# Designing a minibinder for a DUF4878 domain-containing protein

The target is a DUF4878 domain-containing protein from a Gemmatimonadota bacterium.

Target sequence: MKLLPRTFGALLFGLLLSCGSQNEQFETPYDTFRAHQKAIKEGDLDLLWRTYSLAYRDQQVRASWRRLWREMPSEKTTALLQREISEEEIINDQIAYLLFDPTTLESERQSPFFYFIRENKEWKITTHLDSTFHQALERAIEQGEYKLPESF

Starting minibinder: EEEEEEETVEERLKRMLIRRLLRIARRFFKGDKDIRKIAKKVAKKLKNASSKTVEFVLYLFDGPFDDDDDDDDEEKEEAARRAFRKLFRILKRR

The two are predicted to dock like this:
């Protein structure tokens, strides 16, 4: 009978180590945005780092990136926290974007977009420099997954 | 009662796009007589465009063009030309 309790305990331990809780945190682009906002508000730089794509991370020196965020003026973090989402667009299972209400941005020169790419079943924030996002969007348009509406 | 003066998100996006297009055109295509004509045509078409069309055109022009540093202007000009070429294709499909 010690065999059964030991085997059961190993299964429970394995289940507790699963990605279930992390998957729930980043299951939609909006979930990842909420985690990003929470990370900024709480100064949780490890969580903040995890919200970004591999393409974004590959452009950073992590120590310098952490210093930049830690030393960011409170006015800037306040402005980031005041941004409001007006739209969530999930284009397909690979790419999405959020659209900010432009009146909640610091300036009209800022991008109204928050771009997302899906990595390992999680939605991650990426940038306008991500060629993988741009290529996936072009394919989605060609395949009818993202339709440019009739204008005019 | 002055409640009708509030600008919608769609109106703000259109204004943002038009201003951004003009800034980019002036920076990279200065002295080009056709830029003014193109800007007028784009503004006219965007007046009646759907929000999704405005969003896609904003996406085409979302990039480092709006940084005021002068480094890499040749690469930024090439990106601007690609973005305007795509815009022209969208306008031509009508």

Every structure and binding outcome here comes from computation rather than experiment.

## Round 1: positions 62 and 86

Problem: The binder's D62 hydrogen-bonds to the target's S111 and Y115, while its K86 forms a salt bridge with target E138. What follows from D to T at position 62 and K to R at position 86?

Solution: Predicted affinity falls sharply, and no reliable bound structure emerges. Threonine may lack the reach and charge those hydrogen bonds need, though either mutation could be responsible. The starting design stays.

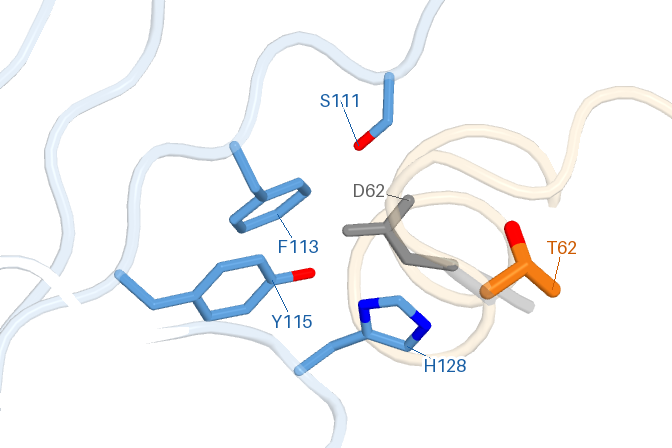
D to T at position 62, with the old side chain gray, the new one orange, and target S111, F113, Y115 and H128 blue. Each close-up shows one of several predicted models, with close polar atoms joined by dashes; a bond that most other predictions lack is treated as absent in the text.

## Round 2: positions 46 and 56

Problem: Binder L46 grazes target F152, and binder F56 rests against target I141, Y146 and L148. What do L to A at position 46 and F to L at position 56 do?

Solution: They are predicted to impair binding severely, leaving the pose uncertain, and are dropped. Both shrink a nonpolar side chain, and losing the well-packed ring at 56 seems the likelier cost.

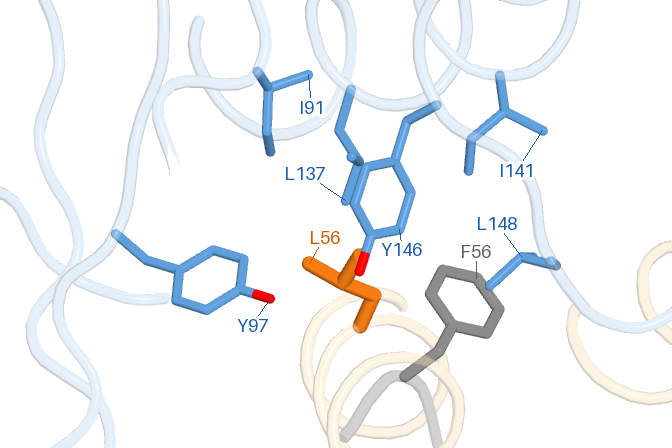
F to L at position 56, near target I141, Y146 and L148.

## Round 3: positions 46 and 55

Problem: Binder L46 only brushes target F152. Binder E55 hydrogen-bonds to target Y97 and touches L99, but sits near the similarly charged E87. How do L to F at position 46 and E to I at position 55 fare?

Solution: The pair is predicted to be very damaging and is discarded, with no dependable pose. Isoleucine removes the repulsion but cannot keep the hydrogen bond, which may matter more. Phenylalanine could also crowd position 46.

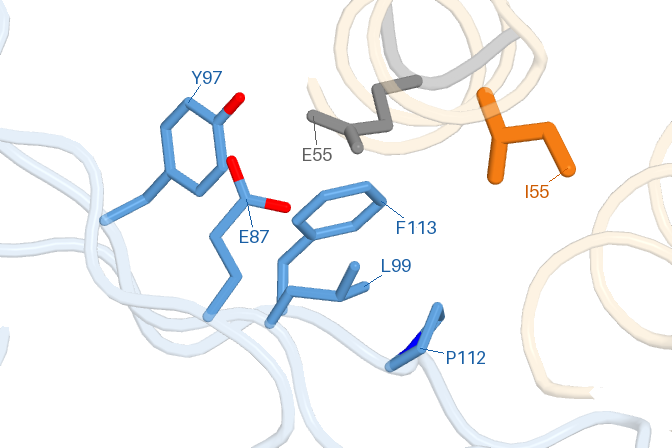
E to I at position 55, near target E87, Y97 and L99.

## Round 4: positions 50 and 53

Problem: The binder's loop residue S50 has no lasting target contact, and its T53 skims target P149 and S151. What happens with S to V at position 50 and T to S at position 53?

Solution: Predicted affinity is far lower, and the binder cannot be placed with confidence. Such faint original contacts do not explain the loss. The starting design remains the best design so far.

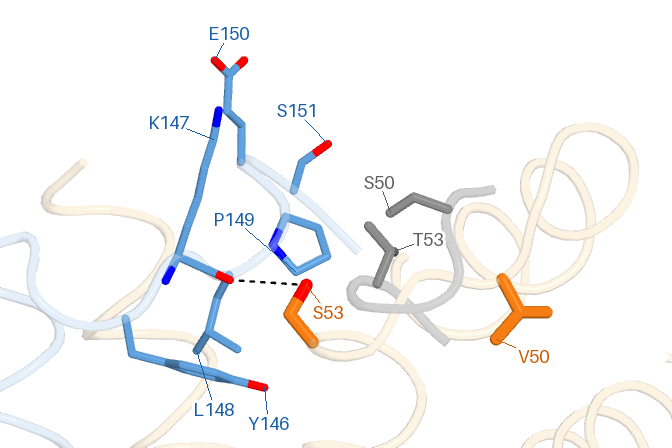
S to V at position 50 and T to S at position 53, beside target Y146 through S151.

## Round 5: positions 50 and 73

Problem: Neither S50 nor D73, in the binder's fourth helix, touches the target consistently. What comes of S to P at position 50 and D to E at position 73?

Solution: Predicted affinity rises, and both mutations are carried forward. Neither new residue makes a steady contact, although binder V9 now meets target S86. Proline may stiffen the loop before the third helix, but the contacts leave the gain unexplained.

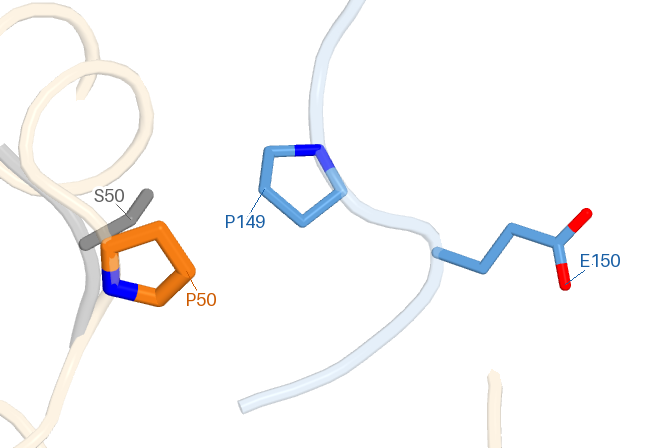
S to P at position 50, near target P149 and E150.

## Round 6: positions 9 and 19

Problem: In the binder's first helix, V9 lies against target S86 and D101, and R19 pairs with target E108. What is the effect of V to H at position 9 and R to Y at position 19?

Solution: They are predicted to destabilize the complex and are not kept. H9 makes only glancing contacts, and Y19 trades the salt bridge for a hydrogen bond to target R109. Binder K86 pairs with target E138, but binder R12 loses its bridge to D101. Weaker charge pairing along the first helix is a plausible cause.

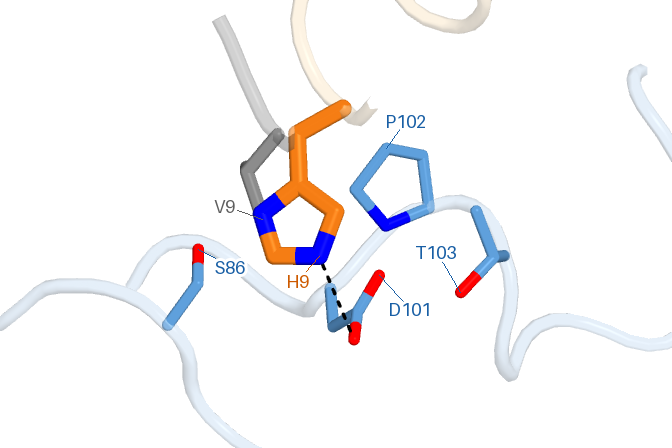
V to H at position 9, near target S86, D101, P102 and T103.

## Round 7: positions 23 and 62

Problem: Binder R23 leans on target R109 despite their shared charge, and binder D62 hydrogen-bonds to target S111 and Y115. Where do R to K at position 23 and D to T at position 62 lead?

Solution: Predicted affinity drops steeply, with no trustworthy pose, so neither is retained. T62 has now fared badly with different partners, which makes it the main suspect.

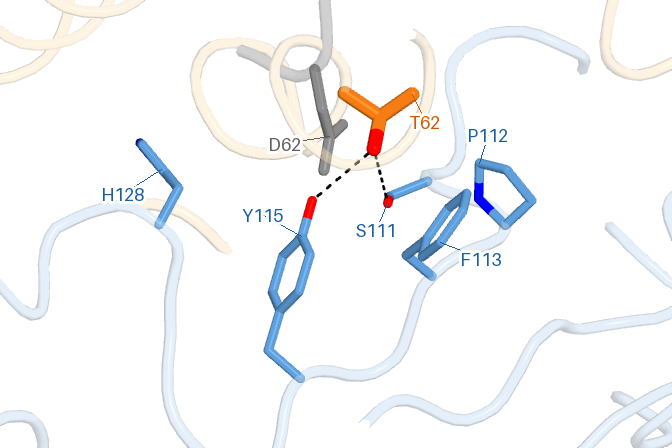
D to T at position 62, near target S111, F113 and Y115.

## Round 8: positions 52 and 58

Problem: Binder K52 forms salt bridges with target E87 and E89, while binder L58 touches target F113. How does the complex respond to K to W at position 52 and L to V at position 58?

Solution: The pair is predicted to destabilize it greatly and is set aside, with the pose unresolved. Tryptophan puts neutral bulk beside acidic residues, and the shorter valine may fall short of F113.

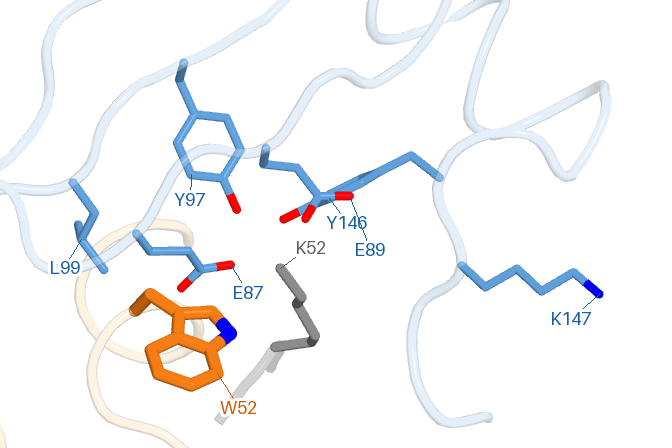
K to W at position 52, overlaid on the earlier pose near target E87, E89 and Y97.

## Round 9: positions 56 and 66

Problem: Binder F56 sits against target I141, Y146 and L148, and binder D66 lightly touches target R109. What results from F to L at position 56 and D to E at position 66?

Solution: Predicted affinity is much lower, no convincing complex forms, and the best design so far stands. Since L56 also appears in round 2, this nonpolar patch probably prefers a broad aromatic ring.

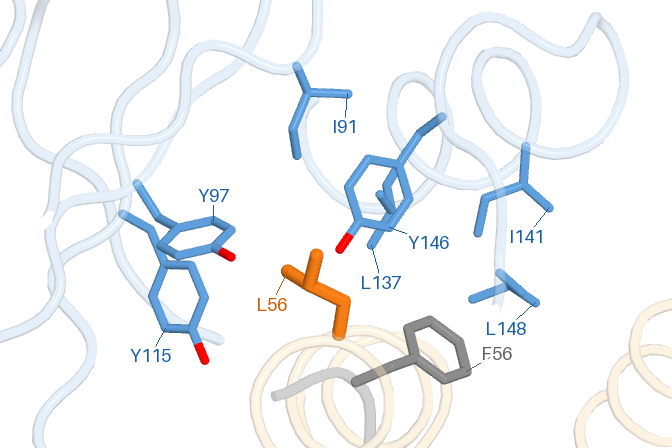
F to L at position 56, near target Y97, I141, Y146 and L148.

## Round 10: positions 93 and 94

Problem: At the binder's tail, R93 and R94 just reach target E150 and S151, respectively. What about R to K at position 93 and R to Y at position 94?

Solution: The mutations are predicted to be tolerated, with no clear gain, and are not adopted. Y94 hydrogen-bonds to the target's P149 backbone and lies along P149 through F152. Meanwhile, binder K45, L46 and T53 lose touch with F152, so the gains and losses may cancel.

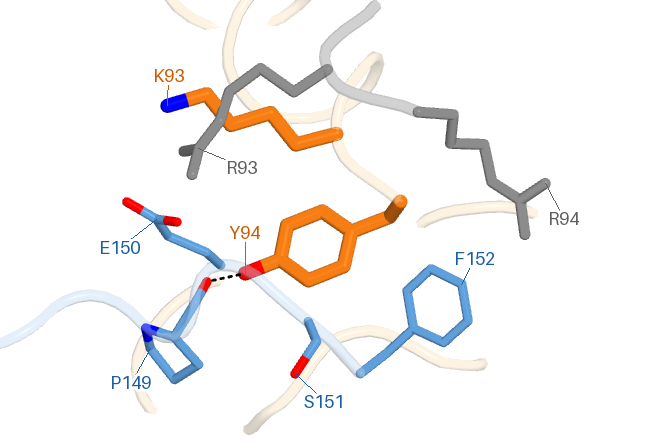
R to K at position 93 and R to Y at position 94, with the old binder overlaid on the new pose beside target P149 through F152.

## Round 11: positions 16 and 20

Problem: Binder M16 nestles among target P102, E108 and P112, and binder R20 hydrogen-bonds to the backbone of target E108 and Q110. What do M to F at position 16 and R to W at position 20 bring?

Solution: They are predicted to impair binding heavily and are dropped, with no credible pose. Rigid rings may fit this target loop poorly, and tryptophan cannot reproduce arginine's spread of hydrogen-bond donors.

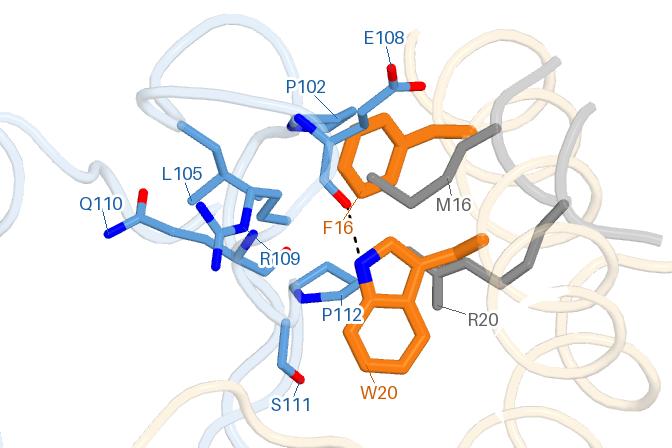
M to F at position 16 and R to W at position 20, near target P102 and E108 through P112.

## Round 12: positions 52 and 56

Problem: Binder K52 pairs with target E87 and E89, and binder F56 contacts target I141, Y146 and L148. How do K to R at position 52 and F to Y at position 56 play out?

Solution: Together they are predicted to improve binding, and both join the best design so far. R52 gives up E87 but keeps E89, lies against target Y146, L148 and P149, and hydrogen-bonds to the K147 backbone. Y56 preserves the ring's contacts. Arginine's combination of charge and a flat packing surface may explain the gain, though neither mutation is tested alone.

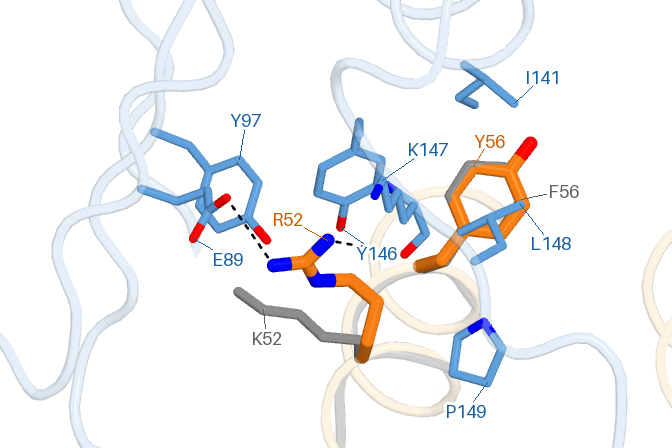
K to R at position 52 and F to Y at position 56, near target E89, I141 and Y146 through P149.

## Round 13: positions 20 and 90

Problem: Binder R20 donates hydrogen bonds to the target backbone at E108 and Q110, whereas binder I90 has no regular target contact. What follows from R to Y at position 20 and I to E at position 90?

Solution: Predicted affinity falls a long way, and both are discarded. Y20 rests on target R109 without the backbone bonds, and binder M16 loses target P102. As in round 11, a ring seems a poor substitute for arginine. E90 makes no steady contact but could disturb the binder's own fold.

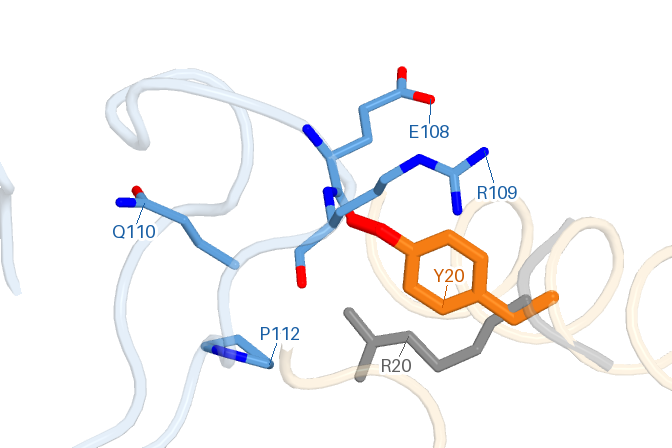
R to Y at position 20, near target E108, R109 and Q110.

## Round 14: positions 38 and 48

Problem: In the binder's second helix, I38 makes no consistent target contact and N48 grazes target F152. What happens with I to L at position 38 and N to K at position 48?

Solution: Predicted affinity is essentially unchanged, so the best design so far stays. Neither new side chain engages the target steadily, which probably explains the lack of effect.

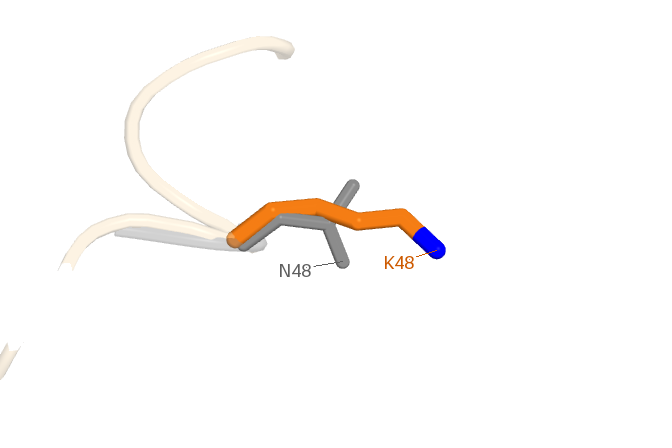
N to K at position 48, with no target residue close enough to draw.

## Round 15: positions 48 and 53

Problem: Binder N48 brushes target F152, and binder T53 now rests against it. What is the effect of N to R at position 48 and T to I at position 53?

Solution: The pair is predicted to stabilize the complex and is carried forward. R48 lies against F152 and hydrogen-bonds to its backbone, which lysine did not. I53 reaches target L148, P149 and F152, and binder R94 settles against S151 and F152. Fuller coverage of the target's largely nonpolar tail likely helps, with the credit undivided between the mutations.

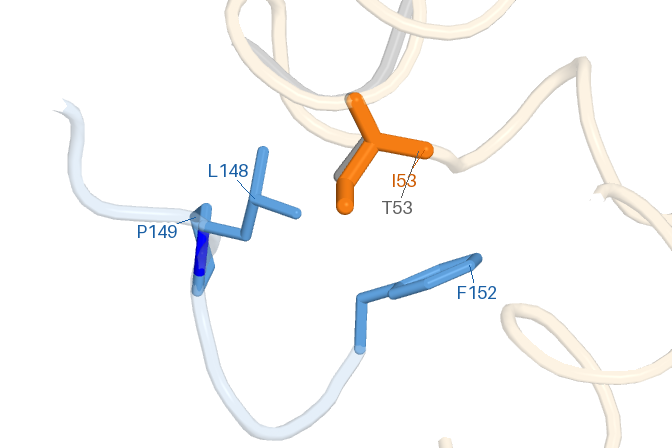
T to I at position 53, near target L148, P149 and F152.

## Round 16: positions 62 and 86

Problem: Binder D62 hydrogen-bonds to target S111 and Y115, and binder K86 now only skims target E138. What comes of D to E at position 62 and K to R at position 86?

Solution: Predicted affinity is lower, and neither is kept. E62 retains the hydrogen bonds and reaches target H128, while R86 bridges to E138, so the local contacts do not explain the decline. Binder R23 does lose a salt bridge to target E108, perhaps because the longer glutamate shifts the fit.

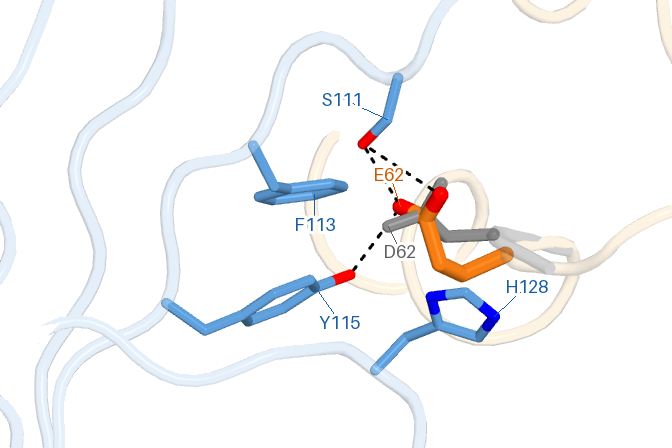
D to E at position 62, near target S111, F113, Y115 and H128.

## Round 17: positions 48 and 58

Problem: Binder R48 holds target F152 through packing and a backbone hydrogen bond, and binder L58 meets target F113. How do R to M at position 48 and L to F at position 58 fare?

Solution: They are predicted to be highly damaging, yield no reliable pose and are dropped. Methionine cannot supply that hydrogen bond. With valine also faring poorly at 58, leucine may be the best-fitting size there.

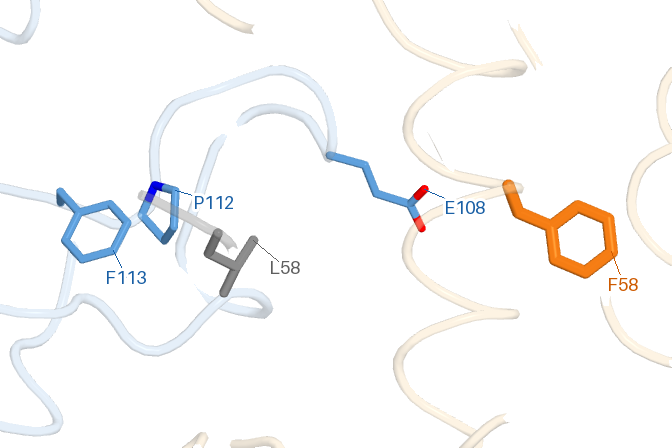
L to F at position 58, overlaid on the earlier pose near target E108, P112 and F113.

## What this target wants

The best design overall comes from round 15 and carries R48, P50, R52, I53, Y56 and E73. Its modelled interface is confident, and its predicted affinity is far higher than the starting design's.

Final sequence: EEEEEEETVEERLKRMLIRRLLRIARRFFKGDKDIRKIAKKVAKKLKRAPSRIVEYVLYLFDGPFDDDDDDDEEEKEEAARRAFRKLFRILKRR

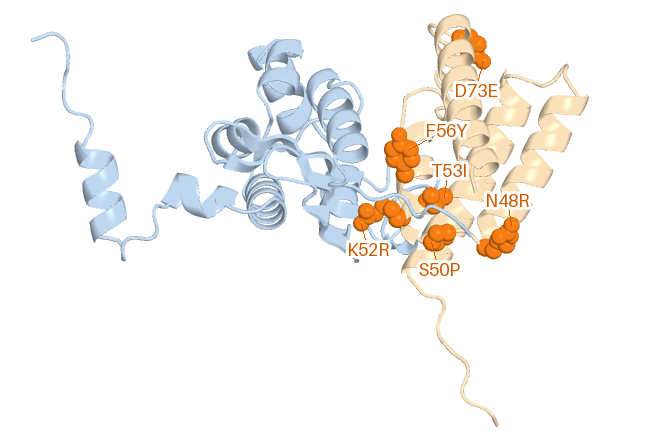
The final complex, with the target pale blue, the binder pale orange and the mutated side chains as orange spheres.

Because mutations came in pairs, single-position preferences are inferences. On the binder's first helix, the predictions favor arginines: R12 for target D101, R19 and R23 for E108, and R20 for the loop backbone. Nonpolar V9, L13 and M16 pack alongside.

On the third helix, they favor arginine at 52, a hydrogen-bonding glutamate at 55, an aromatic ring at 56 and leucine at 58. Binder Y59, never varied, sits among target F113, Y115, F133, H134 and L137. In the following loop, a short aspartate at 62 suits target S111 and Y115, while binder D66 and D68 pair with target R109. The target's tail, from L148 to F152, appears best covered by binder R48, P50 and I53, supported by L91 and R94.

The predictions argue against rings at binder positions 16, 19 and 20, removing the charge at 52 or 55, leucine at 56, resizing 58, and threonine or glutamate at 62.